# Substitutions in a helical minibinder against a DUF1956 domain

The binder covers a largely hydrophobic surface, edged with charged residues, where several helices meet in a DUF1956 domain-containing protein from Phyllobacteriaceae. The 68-residue minibinder lays its long first helix across this surface, with its second helix alongside. All structures and binding outcomes here are computed, and none has been measured.

Target: MALETMANFVMSRPEMLSIVQFILREMAHPTSTLDRIYTGVVEPVHRHLCQLWETATGEPAEEDTTRITVFTLIGQVPYFRIGREVVMRRMNWQAIGPRESALTTAAVINNLDAMLRQRASDCP

Starting binder: MSDDDRDRHRRRLRIELALGYFQILAPFIEALLPELPPDPDGAAPRALLERELPVMRRPIRRLARMAR

Predicted structure:
Amino acid sequence: MALETMANFVMSRPEMLSIVQFILREMAHPTSTLDRIYTGVVEPVHRHLCQLWETATGEPAEEDTTRITVFTLIGQVPYFRIGREVVMRRMNWQAIGPRESALTTAAVINNLDAMLRQRASDCP
Amino acid sequence: MSDDDRDRHRRRLRIELALGYFQILAPFIEALLPELPPDPDGAAPRALLERELPVMRRPIRRLARMAR
Repeated sequence: MALETMANFVMSRPEMLSIVQFILREMAHPTSTLDRIYTGVVEPVHRHLCQLWETATGEPAEEDTTRITVFTLIGQVPYFRIGREVVMRRMNWQAIGPRESALTTAAVINNLDAMLRQRASDCP
Repeated sequence: MSDDDRDRHRRRLRIELALGYFQILAPFIEALLPELPPDPDGAAPRALLERELPVMRRPIRRLARMAR
């Protein structure tokens, strides 16, 4: 539900195109804007998610593999906006609306659940 | 850790992931708005983003309460 709402906003809303283009520009040519947003929001949010990962799995929050894993969780949804033209062609989708974002969200949730189940099996 | 505890952590993580997306997007939208050109009459990206920012903040507040 919450993740579905976020995914639909990112993947489907036409005004997000301007935001995605801005983000990509900042990544390619960083300015003080990126520095401010990274320090003020991106780093604390990513660090918080890593702590939640540790609570759920026992894996240390600051390990490289944990930090990378959390980046992959964050990246799964934005890919469908950035790569929208490839996704639409490969899937034969005419648009990315609520149906398409729900299918994507279900896959992302399934991936997260599988990752957590794998770690629960390895941790007695 | 019980199955109930693991389920609670999984649900919490899904909520916090969604919250994290909105928390990250909001400052990028705020930084972009002054860079957009003035909108002509009719629908345009600037006006749409200005309308969406407050709406997006409501889910952030709700999700933050749920995560506590």

Each mutant is compared with the parent sequence, the best design up to that point. Substitutions always refer to the binder.

## R6H, Q23R and F28M

Binder R6 touches target A120, Q23 touches target V45, and F28 lies among target F22, I23, L34 and I37. When these substitutions enter the parent sequence, predicted binding is greatly weakened. H6 gains a backbone hydrogen bond to target L116, but R23 only grazes target V41, and M28 keeps just target I23 and I37. Reduced hydrophobic packing may contribute.

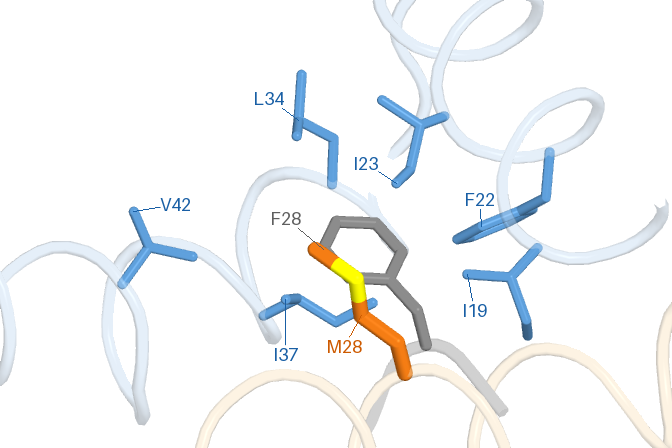
F28M (old side chain gray, new orange) with target F22, I23, L34 and I37 (blue). These views use one predicted model apiece and draw its polar contacts as dashes; some don't hold up in repeat predictions, and the text doesn't count them.

## L17F

Binder L17 sits against target L3, L73 and I74. This substitution sharply weakens the predicted interaction. The mutant cannot be placed reliably, perhaps because the pocket is too tight for a rigid ring.

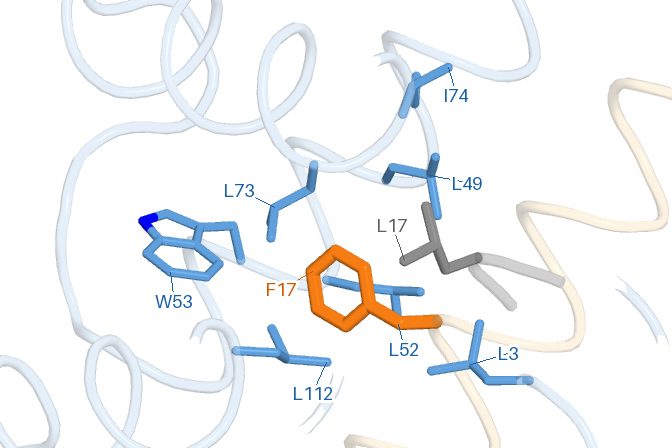
L17F with target L3, L73 and I74.

## E16R, A31I and E35Q

Binder E16 hydrogen-bonds to target H48, A31 touches target F22, and E35 forms a salt bridge with target R25. The prediction for this trio: probable severe impairment. No dependable binding mode emerges, so lost polar pairings cannot be distinguished from added bulk as the cause.

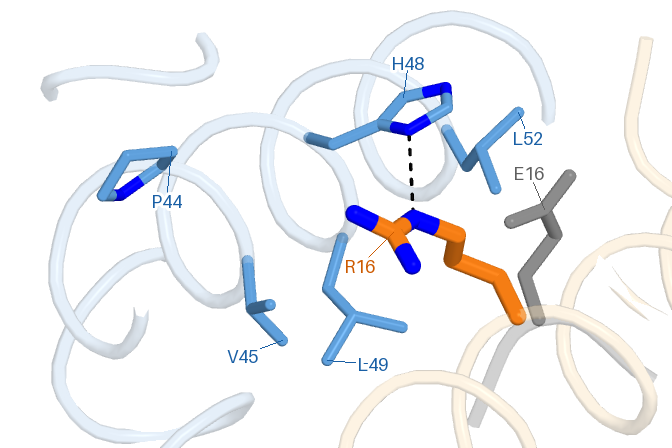
E16R with target H48 and L52.

## D7E and Y21T

Binder D7 has no steady contact, whereas Y21 nestles among target M6, I74, V77 and P78 and hydrogen-bonds to the backbone of target L73 and I74. As a result of these substitutions, much predicted affinity is lost. The binder's position becomes uncertain, with the missing tyrosine the likelier cause.

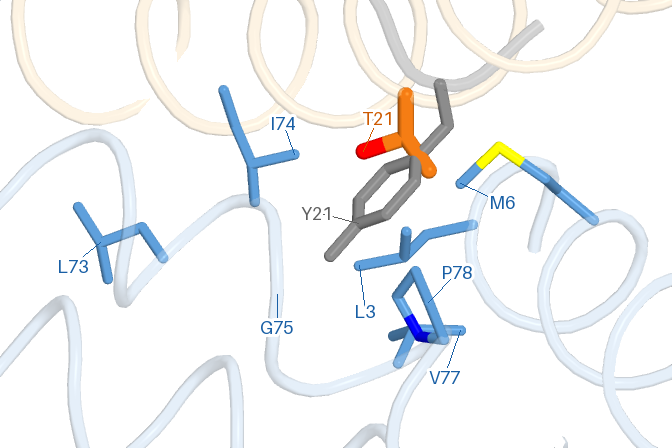
Y21T with target M6, L73, I74 and P78.

## Y21T and F22L

Here Y21T accompanies a change at binder F22, which covers target T5, M6 and F9. In this mutant, the modelled interaction is weakened. T21 retains only target M6 and P78, and L22 loses target T5. Threonine is probably too short to reach the backbone that tyrosine binds, although neither mutant isolates Y21T.

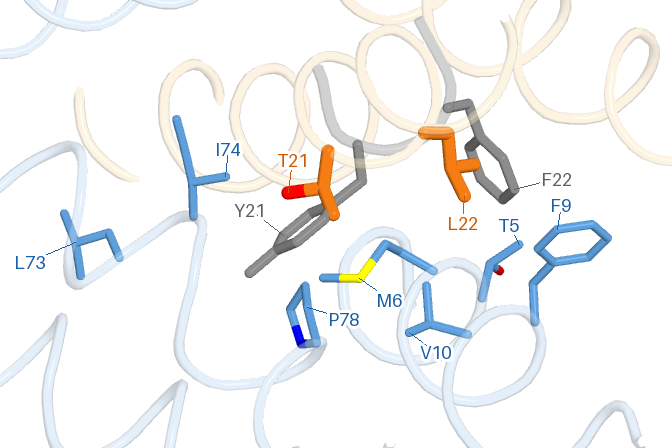
Y21T and F22L with target M6, F9, I74 and P78.

## R14K

Binder R14 touches target I109 and L112 and pairs with target D113. When lysine is introduced, predicted binding is essentially unchanged, and the parent sequence stands. K14 keeps the salt bridge and trades target I109 for L3, suggesting that either long, positive side chain serves.

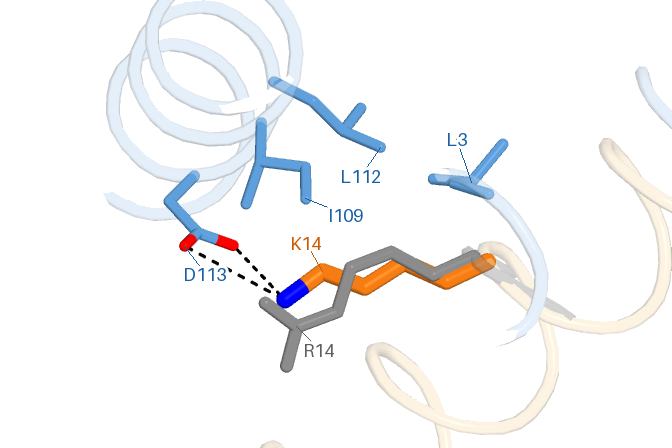
R14K with target L3, L112 and D113.

## L17A and P27V

Binder L17 occupies the pocket at target L3, L73 and I74, while P27 rests on target I37 and V41. Together these substitutions weaken the predicted interaction. V27 keeps both partners, but A17 only brushes target L3 and L49, and binder Y21 loses a hydrogen bond. An underfilled pocket is the likely cost.

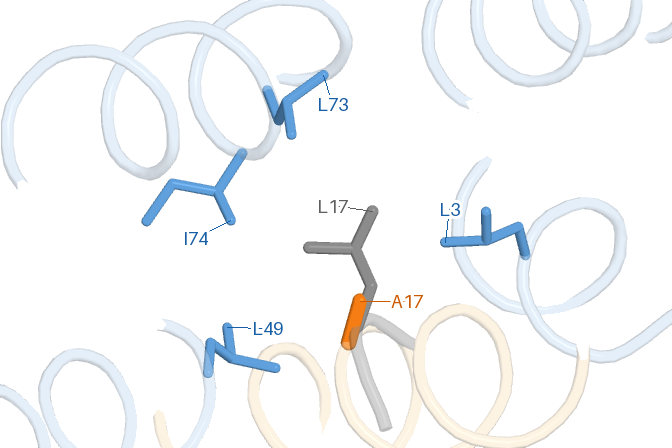
L17A with target L3, L73 and I74.

## R10A and V55E

Binder R10 leans on target L116, and V55 has no steady contact. The prediction for this pair: probable improvement, so both enter the parent sequence. A10 only skims target L112, D113 and L116, and E55 finds no lasting partner. The contacts do not explain the gain.

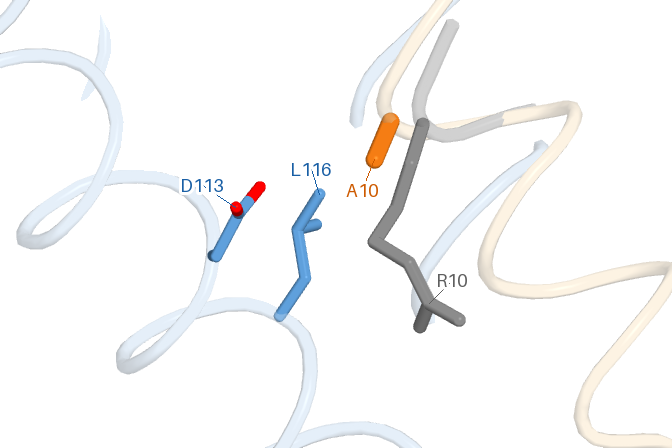
R10A with target D113 and L116.

## L63F

Binder L63 grazes target A2. As a result of L63F, predicted affinity is neither gained nor lost, and the parent sequence is retained. The ring settles on target A2 and T5, small residues that may offer it little burial.

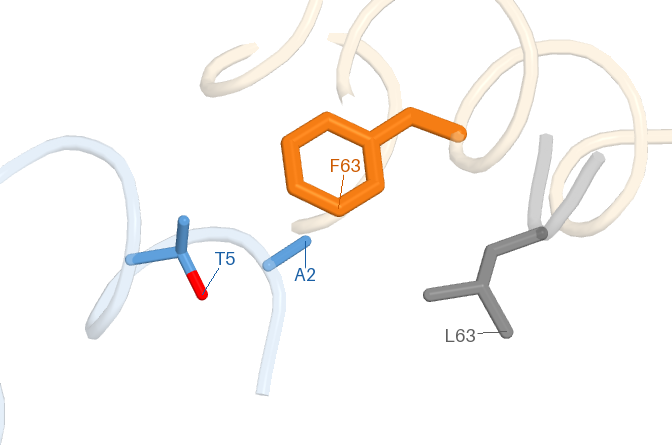
L63F with target A2 and T5.

## F22I and L25V

In the parent sequence, binder F22 contacts target M6 and L25 contacts target M16. In this mutant, the predicted interaction is greatly weakened. No reliable complex results; these smaller, β-branched residues may pack poorly and suit a helix less well.

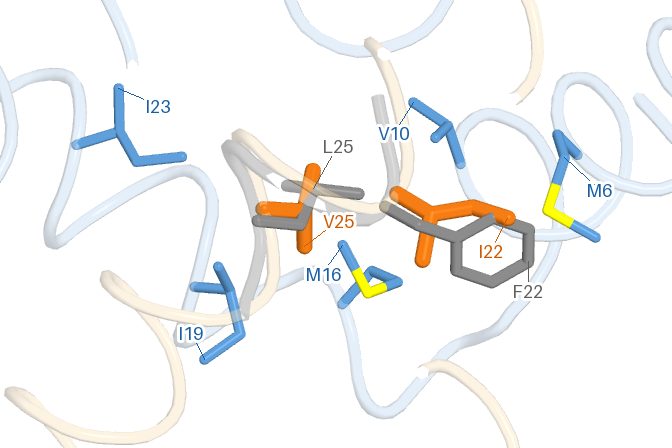
F22I and L25V with target M6, M16 and I19.

## E52A

Binder E52 forms a salt bridge with target R13. When E52A is introduced, predicted binding improves, and the substitution is carried forward. A52 lightly touches target F9, R13, E15 and M16, while binder E55 takes over the salt bridge. E52 lay near target E15 in the starting complex, so alanine plausibly relieves repulsion without leaving the arginine unpaired.

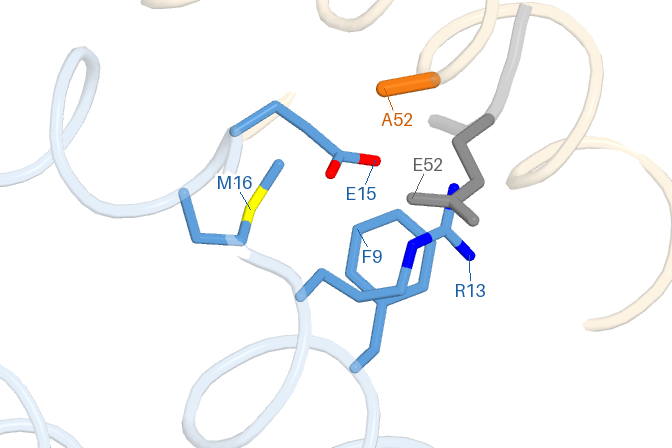
E52A with target F9, R13, E15 and M16, the old binder laid onto the new pose.

## L13F

Binder L13 meets target L52, W53 and L116. The substitution leaves the predicted interaction about the same and is not adopted. F13 reaches target L49, L52, W53, L73 and L112, but binder L17 loses target L73, so the ring may largely redistribute the packing.

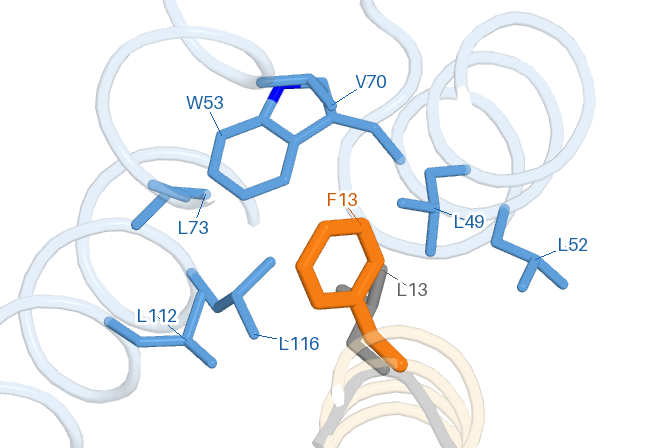
L13F with target L49, L52, W53, L73 and L112.

## L49N and R62M

Binder L49 lies against target E15 and I19, and R62 brushes target M1 and T5. The prediction here: probable impairment. N49 keeps the same neighbours and M62 has no steady contact. A polar amide may be a poorer cover for the target's isoleucine.

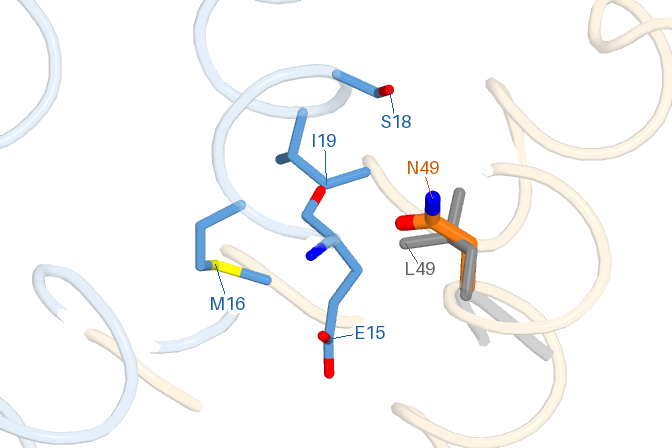
L49N with target E15 and I19.

## L13F, E16S and L63F

Binder L13 touches target L52, W53 and L116, E16 hydrogen-bonds to target H48, and L63 touches target A2. As a result of these substitutions, predicted affinity is gained, and all three join the parent sequence. Both rings broaden their contacts as before, while S16 gives up the hydrogen bond and only grazes target L49 and L52. Neither ring helped alone, so the gain may reflect the serine or the combination.

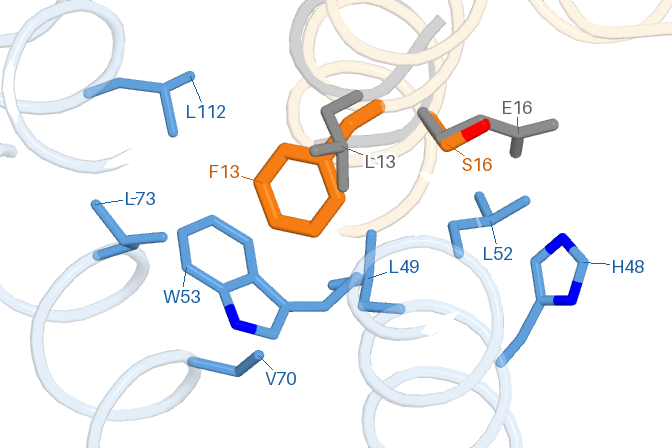
L13F and E16S with target H48, L49, L52 and W53.

## F28M and A31M

Binder F28 contacts target F22, I23 and I37, and A31 touches target F22. In this mutant, the modelled interaction is weakened. M28 keeps those three partners, while M31 turns toward target R36 and I37. Both F28M mutants fare worse, hinting that a flat ring fits better, though neither isolates the change.

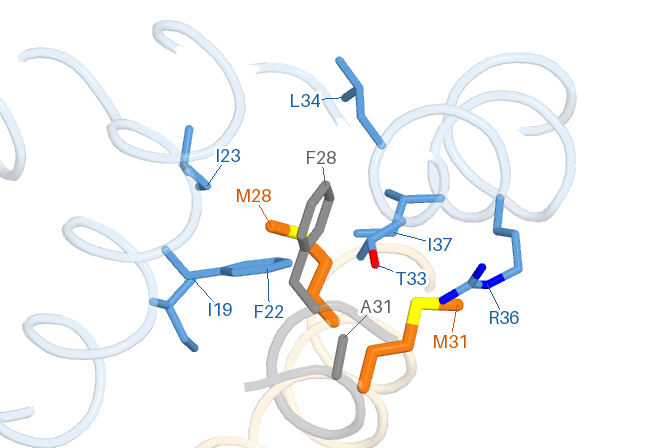
F28M and A31M with target F22, I23, R36 and I37.

## I29T and P59N

Binder I29 touches target I19, and P59 has no steady contact. When both are replaced, predicted binding improves, and the mutant becomes the parent sequence. T29 retains target I19, N59 skims target T5 and F9, and binder A52 and E55 gain packing with target E15 and F9, respectively. Removing proline may let the second helix settle, but that effect is not isolated.

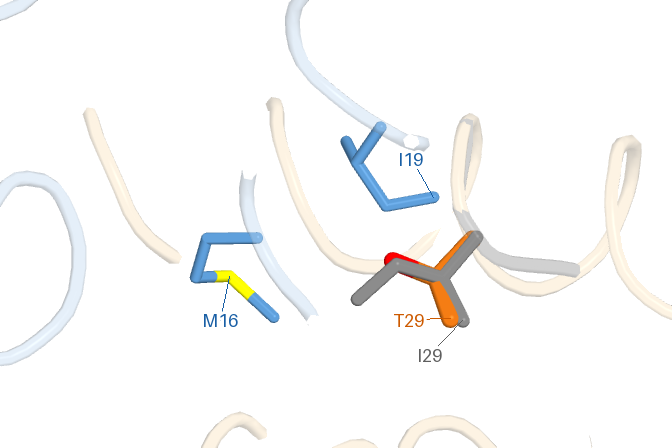
I29T with target M16 and I19.

## L32R and L48G

Binder L32 covers target S18, I19 and F22, and L48 touches target E15. These substitutions leave the predicted interaction about the same and are not kept. R32 still meets target I19 and F22 but approaches the like-charged target R25, and G48 scarcely reaches target E15. The contacts do not explain this tolerance.

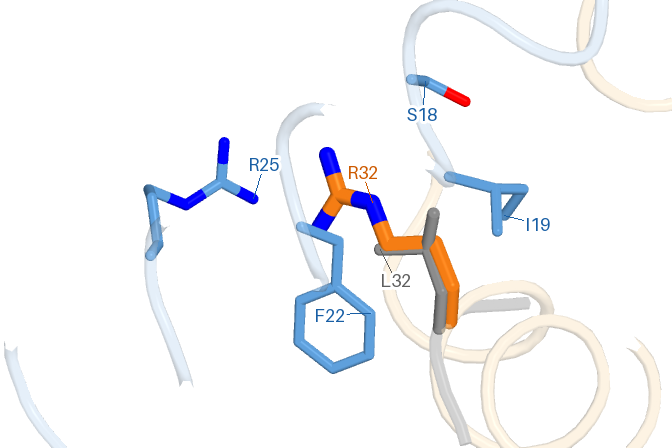
L32R with target I19, F22 and R25.

## What the target wants from a binder

The best design carries R10A, L13F, E16S, I29T, E52A, V55E, P59N and L63F. It is predicted to bind far better than the starting sequence, with a confidently modelled interface.

Final binder: MSDDDRDRHARRFRISLALGYFQILAPFTEALLPELPPDPDGAAPRALLERALPEMRRNIRRFARMAR

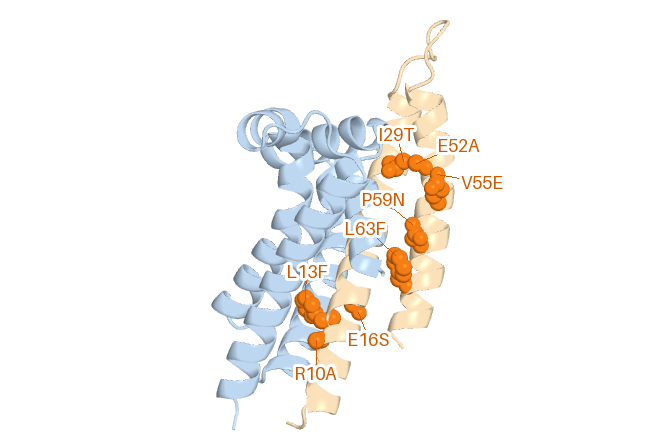
The final complex, with the target pale blue, the binder pale orange and changed side chains as orange spheres.

The predictions favor a hydrophobic first helix face, with leucine at binder position 17 against target L3 and I74, and tyrosine at 21 reaching the backbone of target I74. Binder position 13 accepts leucine or phenylalanine beside target L52 and W53. Grouped substitutions suggest keeping binder F22 over target M6 and F9, F28 among target F22, I23 and I37, and L49 against target I19.

At the margins, the predictions favor arginine or lysine at binder position 14 opposite target D113, and alanine at 52, with glutamate at 55 pairing with target R13. They disfavor a ring at binder position 17 and, in that background, glutamate at 52. Less certainly, they warn against shrinking binder residues 17, 21, 22 and 25 or enlarging A31.